# Antibody variants against a Burkholderia acyl carrier protein

The binder covers a mostly helical surface of the acyl carrier protein from Burkholderia, where exposed methionine, leucine and valine side chains lie among many aspartates and glutamates. It is an antibody Fv, made of one heavy-chain and one light-chain variable domain. All structures here are modeled, so every effect on binding is a prediction rather than a measurement.

Target sequence: MELSEAQATTEHRVKTIIREQLCISNPAIDNGASFQTDLGADSLDIVEMTMTLEDEFGFEIPDSKMLQLTTVQSVIDYCAANAGKVPA

Starting design: VH: EVQLVQSGAEVKKPGASVKVSCKASGYVISSGLIHWVRQAPGQGLEWIGGIGPRSGRTYYRRKFQGRVTMTADTSTSTVYMELSSLRSEDTAVYYCARLFKADRDDPELSSYWGQGTLVTVSS VL: DVQVTQSPSSLSASVGDRVTITCRSSQSLDDDGPFNIKSWYLHKPGKAPQLLIYDTSYVASGVPDRFSGSGSGTDFTLTISSLQPEDFATYYCLQFSKRSGTFGQGTKVEIK

Backbone model:
Amino acid sequence: MELSEAQATTEHRVKTIIREQLCISNPAIDNGASFQTDLGADSLDIVEMTMTLEDEFGFEIPDSKMLQLTTVQSVIDYCAANAGKVPA
Amino acid sequence: EVQLVQSGAEVKKPGASVKVSCKASGYVISSGLIHWVRQAPGQGLEWIGGIGPRSGRTYYRRKFQGRVTMTADTSTSTVYMELSSLRSEDTAVYYCARLFKADRDDPELSSYWGQGTLVTVSS
Amino acid sequence: DVQVTQSPSSLSASVGDRVTITCRSSQSLDDDGPFNIKSWYLHKPGKAPQLLIYDTSYVASGVPDRFSGSGSGTDFTLTISSLQPEDFATYYCLQFSKRSGTFGQGTKVEIK
């Protein structure tokens, strides 16, 4: 299943942030991986990663939404849908 | 080693602005936020805001919105905090900091603070 | 902004005493899940603050094992199991949530 071109670009940017935050040297991150159960993120990792994603993509990610975005793919999809939008 | 090195002490008059720099040494400023915290004489610590170095996205405590501007220059690993319309109550030691752990795999980088910059506001 | 009340504001203790400092947040720890970060700092005059505990209970690098943290609901605590001469300082909690931080008012720990 291929991502759209926008999602592929977003996937790279999201995965770069995840690898840096979680100190993952392996470039192959499973898009279905859960941040906490599969990638070992703690609460601080999630807070810092969320703020870094906001910094990278230039839009706010509400805490209620980030609670729903538990997998790598879910974050990629959300960032792709919201990249370049002006916040309300 | 890893350090945040701040610019030197400043003496300013009321109504002026001050710009404090915070340069990372031995560490590339690229992940996580740099926070600014101050302590006025005889007072506790007060969080001012933080800046994400990638795009310069800022988060300010409401009290400081409109008076504080934070910027980042990743090419020099430096962040700046500018506080305008200074009042005598702004006299404080200003710190830049990584408030939380900085690198998950290196416990010696769990948190670090600049040495502090004294800003004195007096007529 | 979240409000944080720290108690006590000061205490007198002897070397070897067990010391507990509490912060209470206007916002429950459980409300924000992983997005409500609690930390503890030590601050001595003329020095930058030093991280002791992050994310409620994790001990920072280089911090002695006599320091521990815990919390549930709106309360989080710092415990020093056996106070040492170098531990006389002012302690601050920090709650970081919704992209904003709030320090407690501080607890000055003094020699009895």
């Amino acid at each position: 299943m291929e991502l759209s071109e926008a999602q592929a670009t977003t996937e790279h940017r999201v995965k770069t942030i995840i690898r840096e935050q979680l100190c993952i040297s392996n470039p192959a991150i499973d898009n279905g991986a859960s941040f906490q159960t599969d990638l070992g993120a703690d609460s601080l990792d999630i807070v810092e990663m969320t703020m870094t994603l906001e910094d990278e993509f230039g839009f706010e990610i509400p805490d209620s939404k980030m609670l729903q975005l538990t997998t790598v793919q879910s974050v990629i999809d959300y960032c792709a849908a919201n990249a370049g939008k002006v916040p309300a | 080693e890893v350090q945040l090195v701040q610019s030197g002490a400043e003496v300013k008059k009321p109504g002026a602005s001050v710009k404090v720099s915070c340069k990372a040494s031995g560490y590339v400023i690229s992940s996580g936020l740099i926070h600014w915290v101050r302590q006025a004489p005889g007072q506790g610590l007060e969080w001012i805001g933080g800046i994400g170095p990638r795009s310069g996205r800022t988060y300010y405590r409401r009290k400081f919105q409109g008076r504080v501007t934070m910027t980042a220059d990743t090419s020099t690993s430096t962040v700046y905090m500018e506080l305008s319309s200074l009042r005598s109550e702004d006299t404080a030691v200003y710190y830049c900091a990584r408030l939380f752990k900085a690198d998950r795999d290196d416990p010696e980088l769990s948190s670090y603070w600049g040495q502090g910059t004294l800003v004195t506001v007096s007529s | 902004d979240v409000q944080v009340t720290q108690s006590p504001s000061s205490l007198s203790a002897s070397v070897g005493d067990r010391v507990t400092i509490t912060c209470r947040s206007s916002q429950s720890l459980d409300d924000d899940g992983p997005f409500n970060i609690k930390s503890w700092y030590l601050h001595k005059p003329g020095k930058a603050p030093q991280l002791l505990i992050y994310d409620t209970s994790y001990v920072a690098s280089g911090v002695p094992d006599r320091f521990s943290g815990s919390g549930s609901g709106t309360d989080f605590t710092l415990t020093i199991s056996s106070l040492q001469p170098e531990d006389f300082a002012t302690y601050y909690c920090l709650q970081f949530s919704k992209r904003s931080g709030t320090f407690g008012q501080g607890t000055k720990v003094e020699i009895k």

Numbering runs sequentially along each chain, not by an antibody scheme, and CDR denotes a complementarity-determining loop. Each variant is made from and compared with the current lead, initially the starting design.

1. Heavy-chain G52D replaces a CDR-H2 glycine that only grazes target Asp55. Predicted affinity falls sharply. The variant cannot be placed reliably on the target, so its contacts are unknown. An aspartate probably adds both bulk and negative charge where the loop approaches an acidic helix.

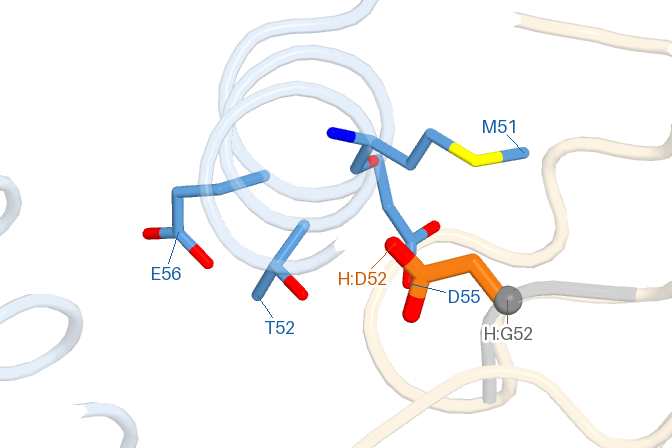
Heavy-chain G52D is laid onto the earlier pose, with the old residue gray, the new one orange, and target Met51, Thr52, Asp55 and Glu56 blue. The close-ups each come from a single predicted structure, whose polar contacts are dashed; the text goes by what most predictions agree on, which may be fewer bonds.

2. Heavy-chain R54S shortens a CDR-H2 arginine that forms salt bridges with target Glu20 and Glu56 and hydrogen-bonds through its backbone to target Asp55. Predicted affinity decreases. No dependable pose emerges, but serine can supply neither the charge nor the reach for those salt bridges, which plausibly explains the loss.

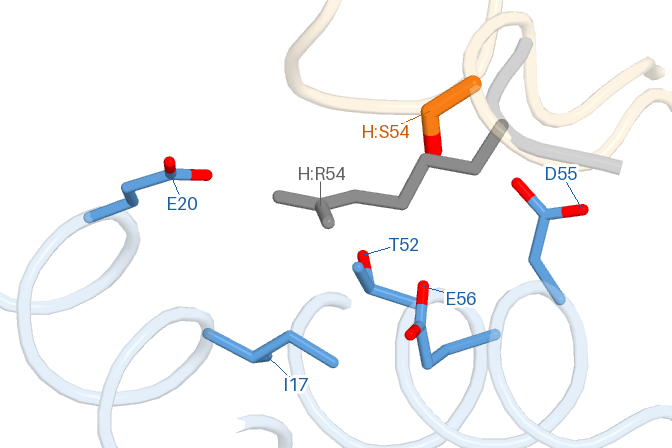
Heavy-chain R54S is overlaid on the earlier pose near target Glu20, Asp55 and Glu56.

3. Heavy-chain R54S+K101E pairs the same replacement with a charge reversal in CDR-H3, where the lysine forms salt bridges with target Asp42 and Asp45 and rests against target Leu44. The result is a large decrease in predicted affinity, with no trustworthy pose. Because the drop exceeds that of R54S alone, the glutamate seems to add its own penalty, probably by repelling the two aspartates.

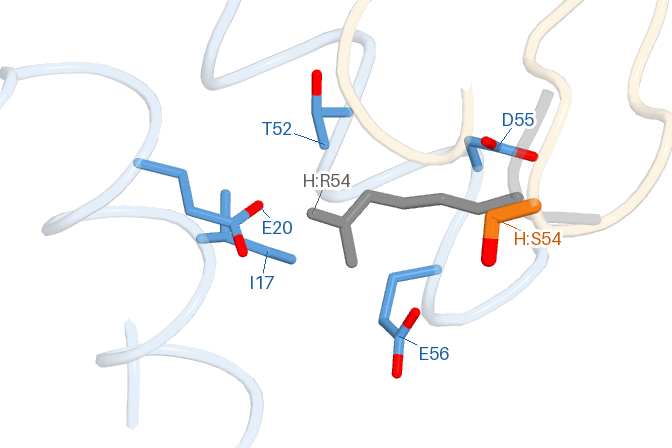
Heavy-chain R54S is shown with target Ile17, Glu20, Asp55 and Glu56.

4. Light-chain P34L+F96L substitutes leucines for a CDR-L1 proline touching target Leu67 and a CDR-L3 phenylalanine touching target Val47 and Met51. Predicted affinity falls steeply, and the binder's placement becomes uncertain. Leucine is hydrophobic too, but it neither constrains a loop as proline does nor offers a flat aromatic face. Either difference could be responsible.

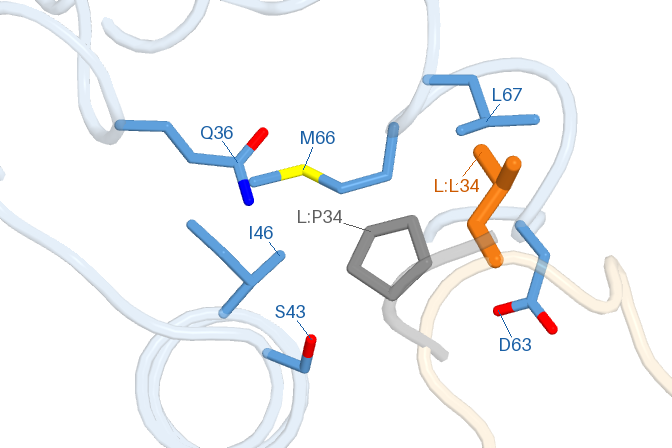
Light-chain P34L is superimposed on the earlier pose beside target Asp63, Met66 and Leu67.

5. Heavy-chain K101D + light-chain R99S changes the lysine paired with target Asp42 and Asp45, together with a CDR-L3 arginine. On the target, that arginine lies against Met51, forms salt bridges with Glu54 and Asp63, and hydrogen-bonds to the Ile61 backbone. Predicted affinity decreases greatly. There is no reliable pose to inspect, but removing two positive charges and adding a negative one probably suits this acidic surface poorly. The two effects cannot be separated.

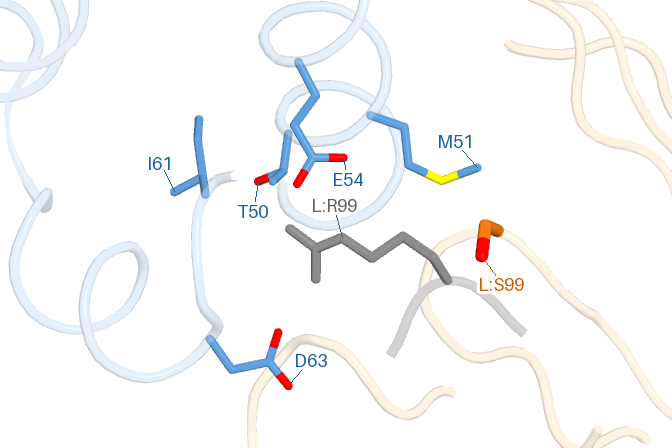
Light-chain R99S appears with target Met51, Glu54, Ile61 and Asp63.

6. Heavy-chain R57L replaces a CDR-H2 arginine lying against target Glu54 and Asp55. Predicted affinity is essentially unchanged, and the starting design remains the current lead. The leucine still touches target Glu54. Elsewhere, heavy-chain Phe100 gains contact with target Glu48, while heavy-chain Lys101 loses its salt bridge to target Asp42. The replaced arginine makes no salt bridge in this pose, which may be why its charge is dispensable.

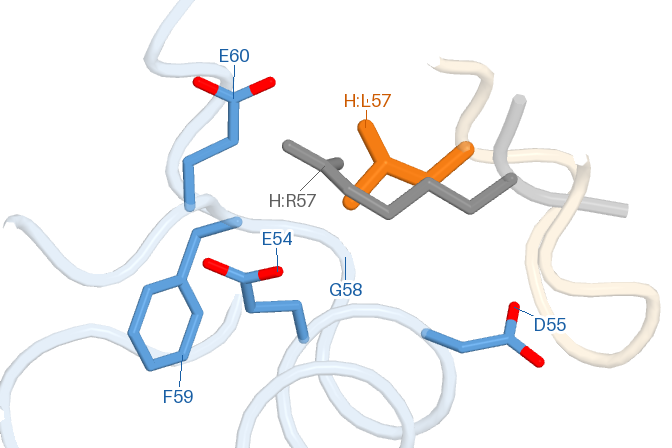
Heavy-chain R57L is drawn beside target Glu54, Asp55 and Glu60.

7. Heavy-chain G52Y+Y59R alters two CDR-H2 residues: the glycine near target Asp55, and a tyrosine that touches target Met51 and hydrogen-bonds to target Glu54. Predicted affinity falls. With the pose unresolved, crowding at the former glycine and loss of the tyrosine's packing are both plausible causes.

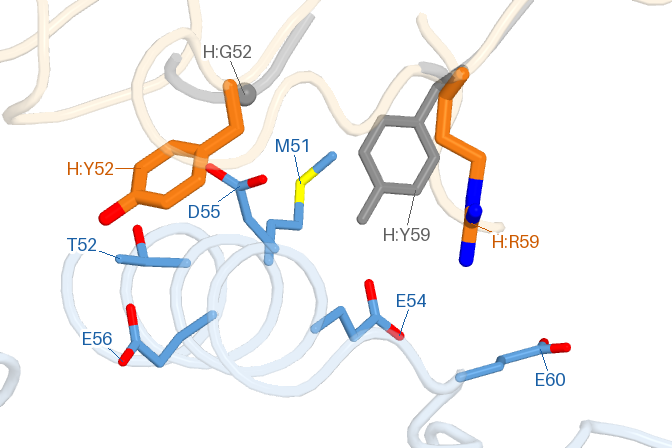
Heavy-chain G52Y+Y59R is laid onto the earlier pose near target Met51, Glu54 and Asp55.

8. Heavy-chain S55Y enlarges a CDR-H2 serine that sits against target Asp55 and hydrogen-bonds to both its side chain and its backbone. Predicted affinity rises sharply, and this variant becomes the current lead. The tyrosine keeps the bond from its own backbone to target Asp55 and spreads across target Asp55 and Glu56. Broader packing appears to outweigh the loss of the serine's other bonds. Also lost are the heavy-chain Lys101 salt bridge to target Asp42 and the light-chain Phe35 contact with target Met66.

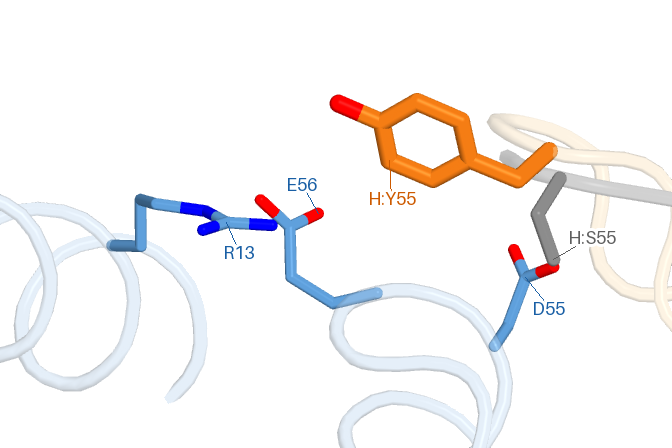
Heavy-chain S55Y is shown with target Arg13, Asp55 and Glu56.

9. Heavy-chain L33H+F100V replaces a CDR-H1 leucine touching target Met51 and a CDR-H3 phenylalanine touching target Leu44. Predicted affinity increases, so both replacements are carried forward. The binder shifts, placing the valine against target Leu44 and Asp45. The histidine contacts target Glu48 and Met51, with its backbone hydrogen-bonded to that glutamate. New hydrogen bonds also link heavy-chain His35 to target Glu48, heavy-chain Tyr55 to target Glu56, and heavy-chain Arg57 to the target Met51 backbone, while CDR-H2 gives up backbone bonds to target Asp55. The gain may come from this reseating, and neither replacement can take sole credit.

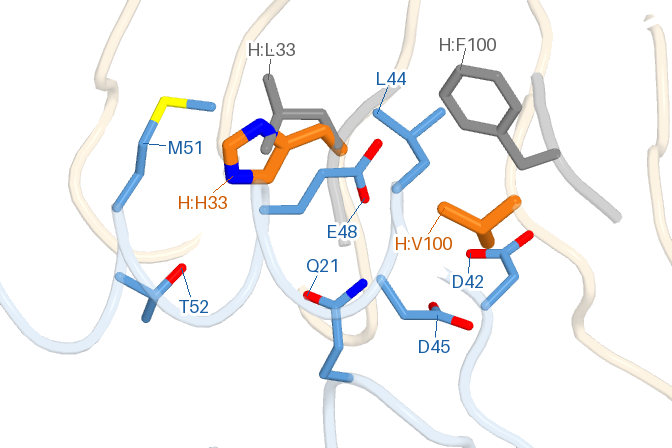
Heavy-chain L33H+F100V is shown near target Leu44, Asp45, Glu48 and Met51, with the old binder laid onto the new pose.

10. Heavy-chain R54S is now made in the shifted pose, where the arginine forms a salt bridge only with target Glu20. Predicted affinity holds about level, and the current lead stays. The serine makes no consistent contact with the target. The contrast with variant 2 suggests that the arginine matters less once the neighboring contacts have changed: a replacement's effect depends on its background.

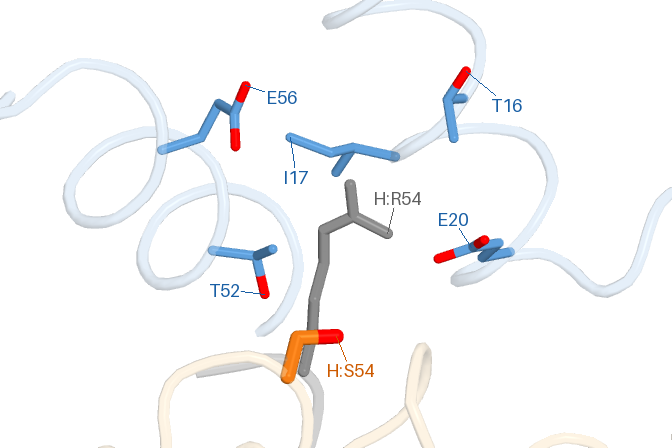
Heavy-chain R54S appears beside target Thr16, Ile17, Glu20 and Glu56.

11. Heavy-chain Y55S+V100F restores two starting residues. The tyrosine covers target Thr52, Asp55 and Glu56, hydrogen-bonding to the last, and the valine meets target Leu44 and Asp45. A large fall in predicted affinity follows. The pose moves again, with the serine bonding to target Glu48 and the phenylalanine touching target Asp42. Heavy-chain His33 gains a hydrogen bond to target Glu48 as heavy-chain His35 loses one, and heavy-chain Arg57 loses its polar links to target Met51 and Glu54. Removing the tyrosine probably contributes, given variant 8, although the phenylalanine may as well.

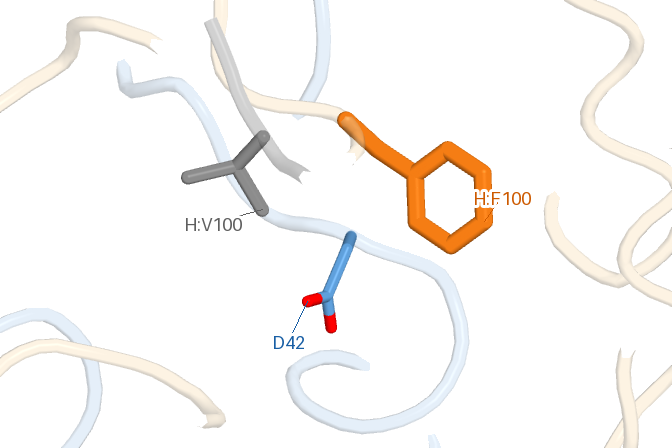
Heavy-chain V100F is drawn with target Asp42, with the old binder overlaid on the new pose.

12. Heavy-chain R104L changes a CDR-H3 arginine that merely brushes target Leu22 and Gly40. There is no appreciable change in predicted affinity, and the replacement is not kept. The leucine finds no lasting partner, which suggests that this peripheral position contributes little.

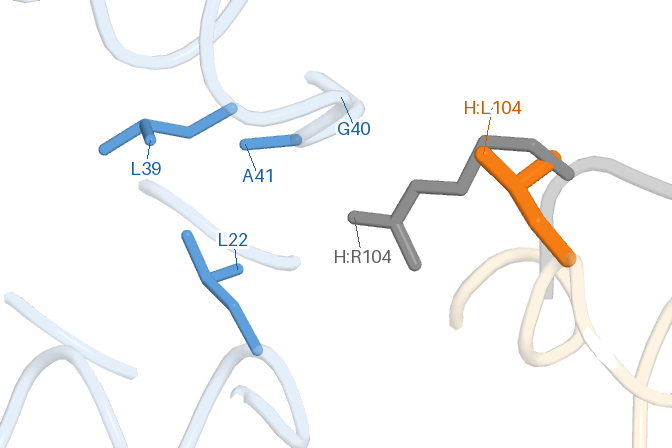
Heavy-chain R104L is shown near target Leu22, Leu39, Gly40 and Ala41.

13. Heavy-chain S31G + light-chain F35H replaces a CDR-H1 serine in marginal contact with target Glu20, Gln21 and Cys23, and a CDR-L1 phenylalanine against target Asp63 and Met66. Predicted affinity rises, and both replacements join the current lead. The glycine forms a backbone-to-backbone hydrogen bond with target Gln21, while the histidine rests on target Asp63 and Leu67. Glycine may let its loop approach more closely, and a polar ring may better suit a partly acidic patch, but neither is tested alone.

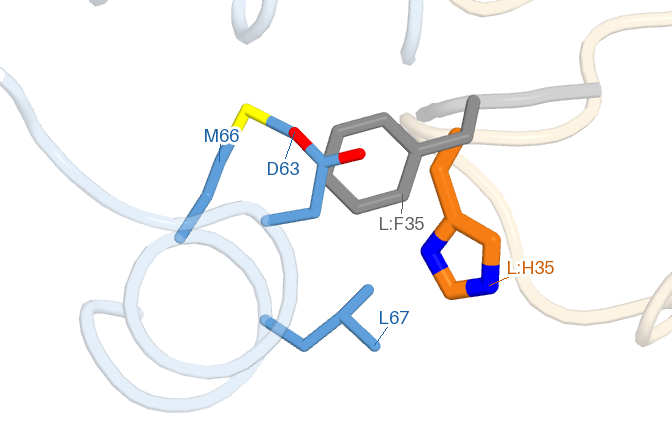
Light-chain F35H appears with target Asp63, Met66 and Leu67.

14. Heavy-chain V100F + light-chain R99S changes the valine against target Leu44 and Asp45, and the arginine that touches target Met51 and pairs with target Glu54. Predicted affinity decreases steeply. The phenylalanine only skims target Asp42, Leu44 and Asp45, and the serine scarcely reaches target Met51. Looser packing and the missing salt bridge are likely causes, in unknown proportions.

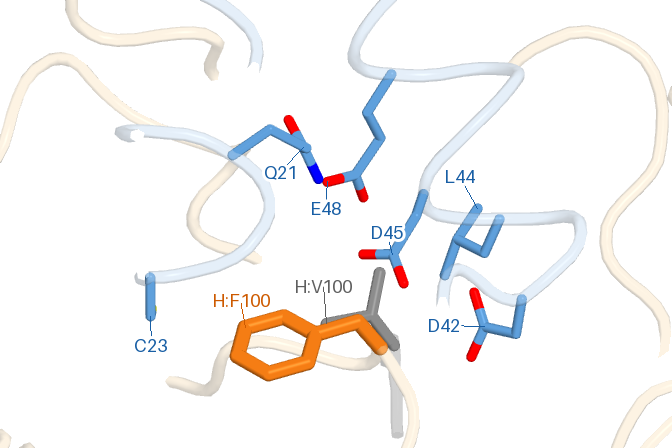
Heavy-chain V100F is drawn among target Asp42, Leu44, Asp45 and Glu48.

15. Heavy-chain G31Y+Y55R replaces the glycine bonded to target Gln21 and the tyrosine spanning target Thr52, Asp55 and Glu56. Predicted affinity falls, leaving the current lead in place. The new tyrosine touches target Glu20, but the glycine's backbone bond disappears, as does the bond from heavy-chain Ser30 to target Glu20. The new arginine touches target Asp55 and pairs with target Glu56, yet lies close to target Arg13. Repulsion and lost hydrogen bonds may outweigh the added contacts, which include a salt bridge from heavy-chain Arg54 to target Glu56.

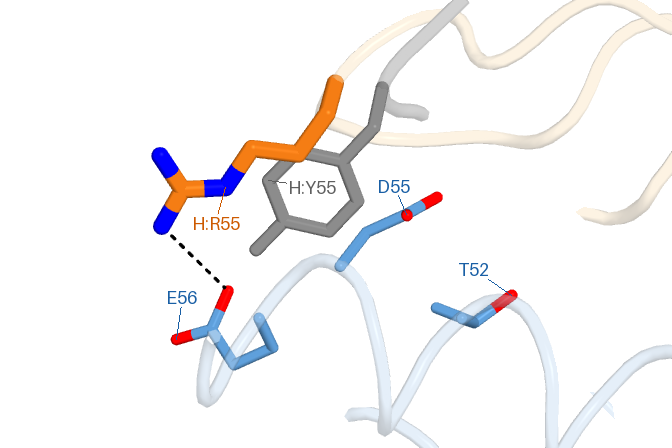
Heavy-chain Y55R is shown beside target Thr52, Asp55 and Glu56.

The best design overall is variant 13, which carries heavy-chain S31G+L33H+S55Y+F100V and light-chain F35H. Its predicted affinity is far above that of the starting design, and its interface is modeled with confidence.

Final design: VH: EVQLVQSGAEVKKPGASVKVSCKASGYVISGGHIHWVRQAPGQGLEWIGGIGPRYGRTYYRRKFQGRVTMTADTSTSTVYMELSSLRSEDTAVYYCARLVKADRDDPELSSYWGQGTLVTVSS VL: DVQVTQSPSSLSASVGDRVTITCRSSQSLDDDGPHNIKSWYLHKPGKAPQLLIYDTSYVASGVPDRFSGSGSGTDFTLTISSLQPEDFATYYCLQFSKRSGTFGQGTKVEIK

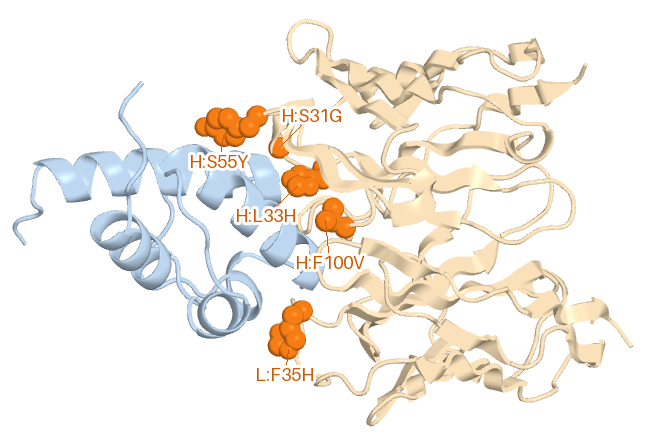
The final complex has the target in pale blue and the binder in pale orange, with side chains that differ from the start as orange spheres.

Against this target, the predictions favor a binder that combines close packing with well-placed partners for the acidic residues. The clearest single preference is heavy-chain Tyr55, lying across target Thr52, Asp55 and Glu56. Heavy-chain His33 and Val100 are favored as a pair, putting a polar ring at target Glu48 and a compact hydrophobic group at target Leu44. Heavy-chain Gly31 and light-chain His35 are likewise favored together, with a backbone bond at target Gln21 and a polar ring at target Asp63 and Leu67.

The predictions also favor keeping heavy-chain Lys101 near target Asp42, light-chain Arg99 at target Glu54, and the packing rings of heavy-chain Tyr59 and light-chain Pro34 and Phe96, although this evidence comes from combined replacements. They disfavor acidic side chains at heavy-chain positions 52 and 101, and possibly any bulk at heavy-chain Gly52. Positive charge appears useful only in the right surroundings: heavy-chain Arg54 matters in one pose but hardly in the other, and an arginine near target Arg13 risks repulsion even on this acidic surface.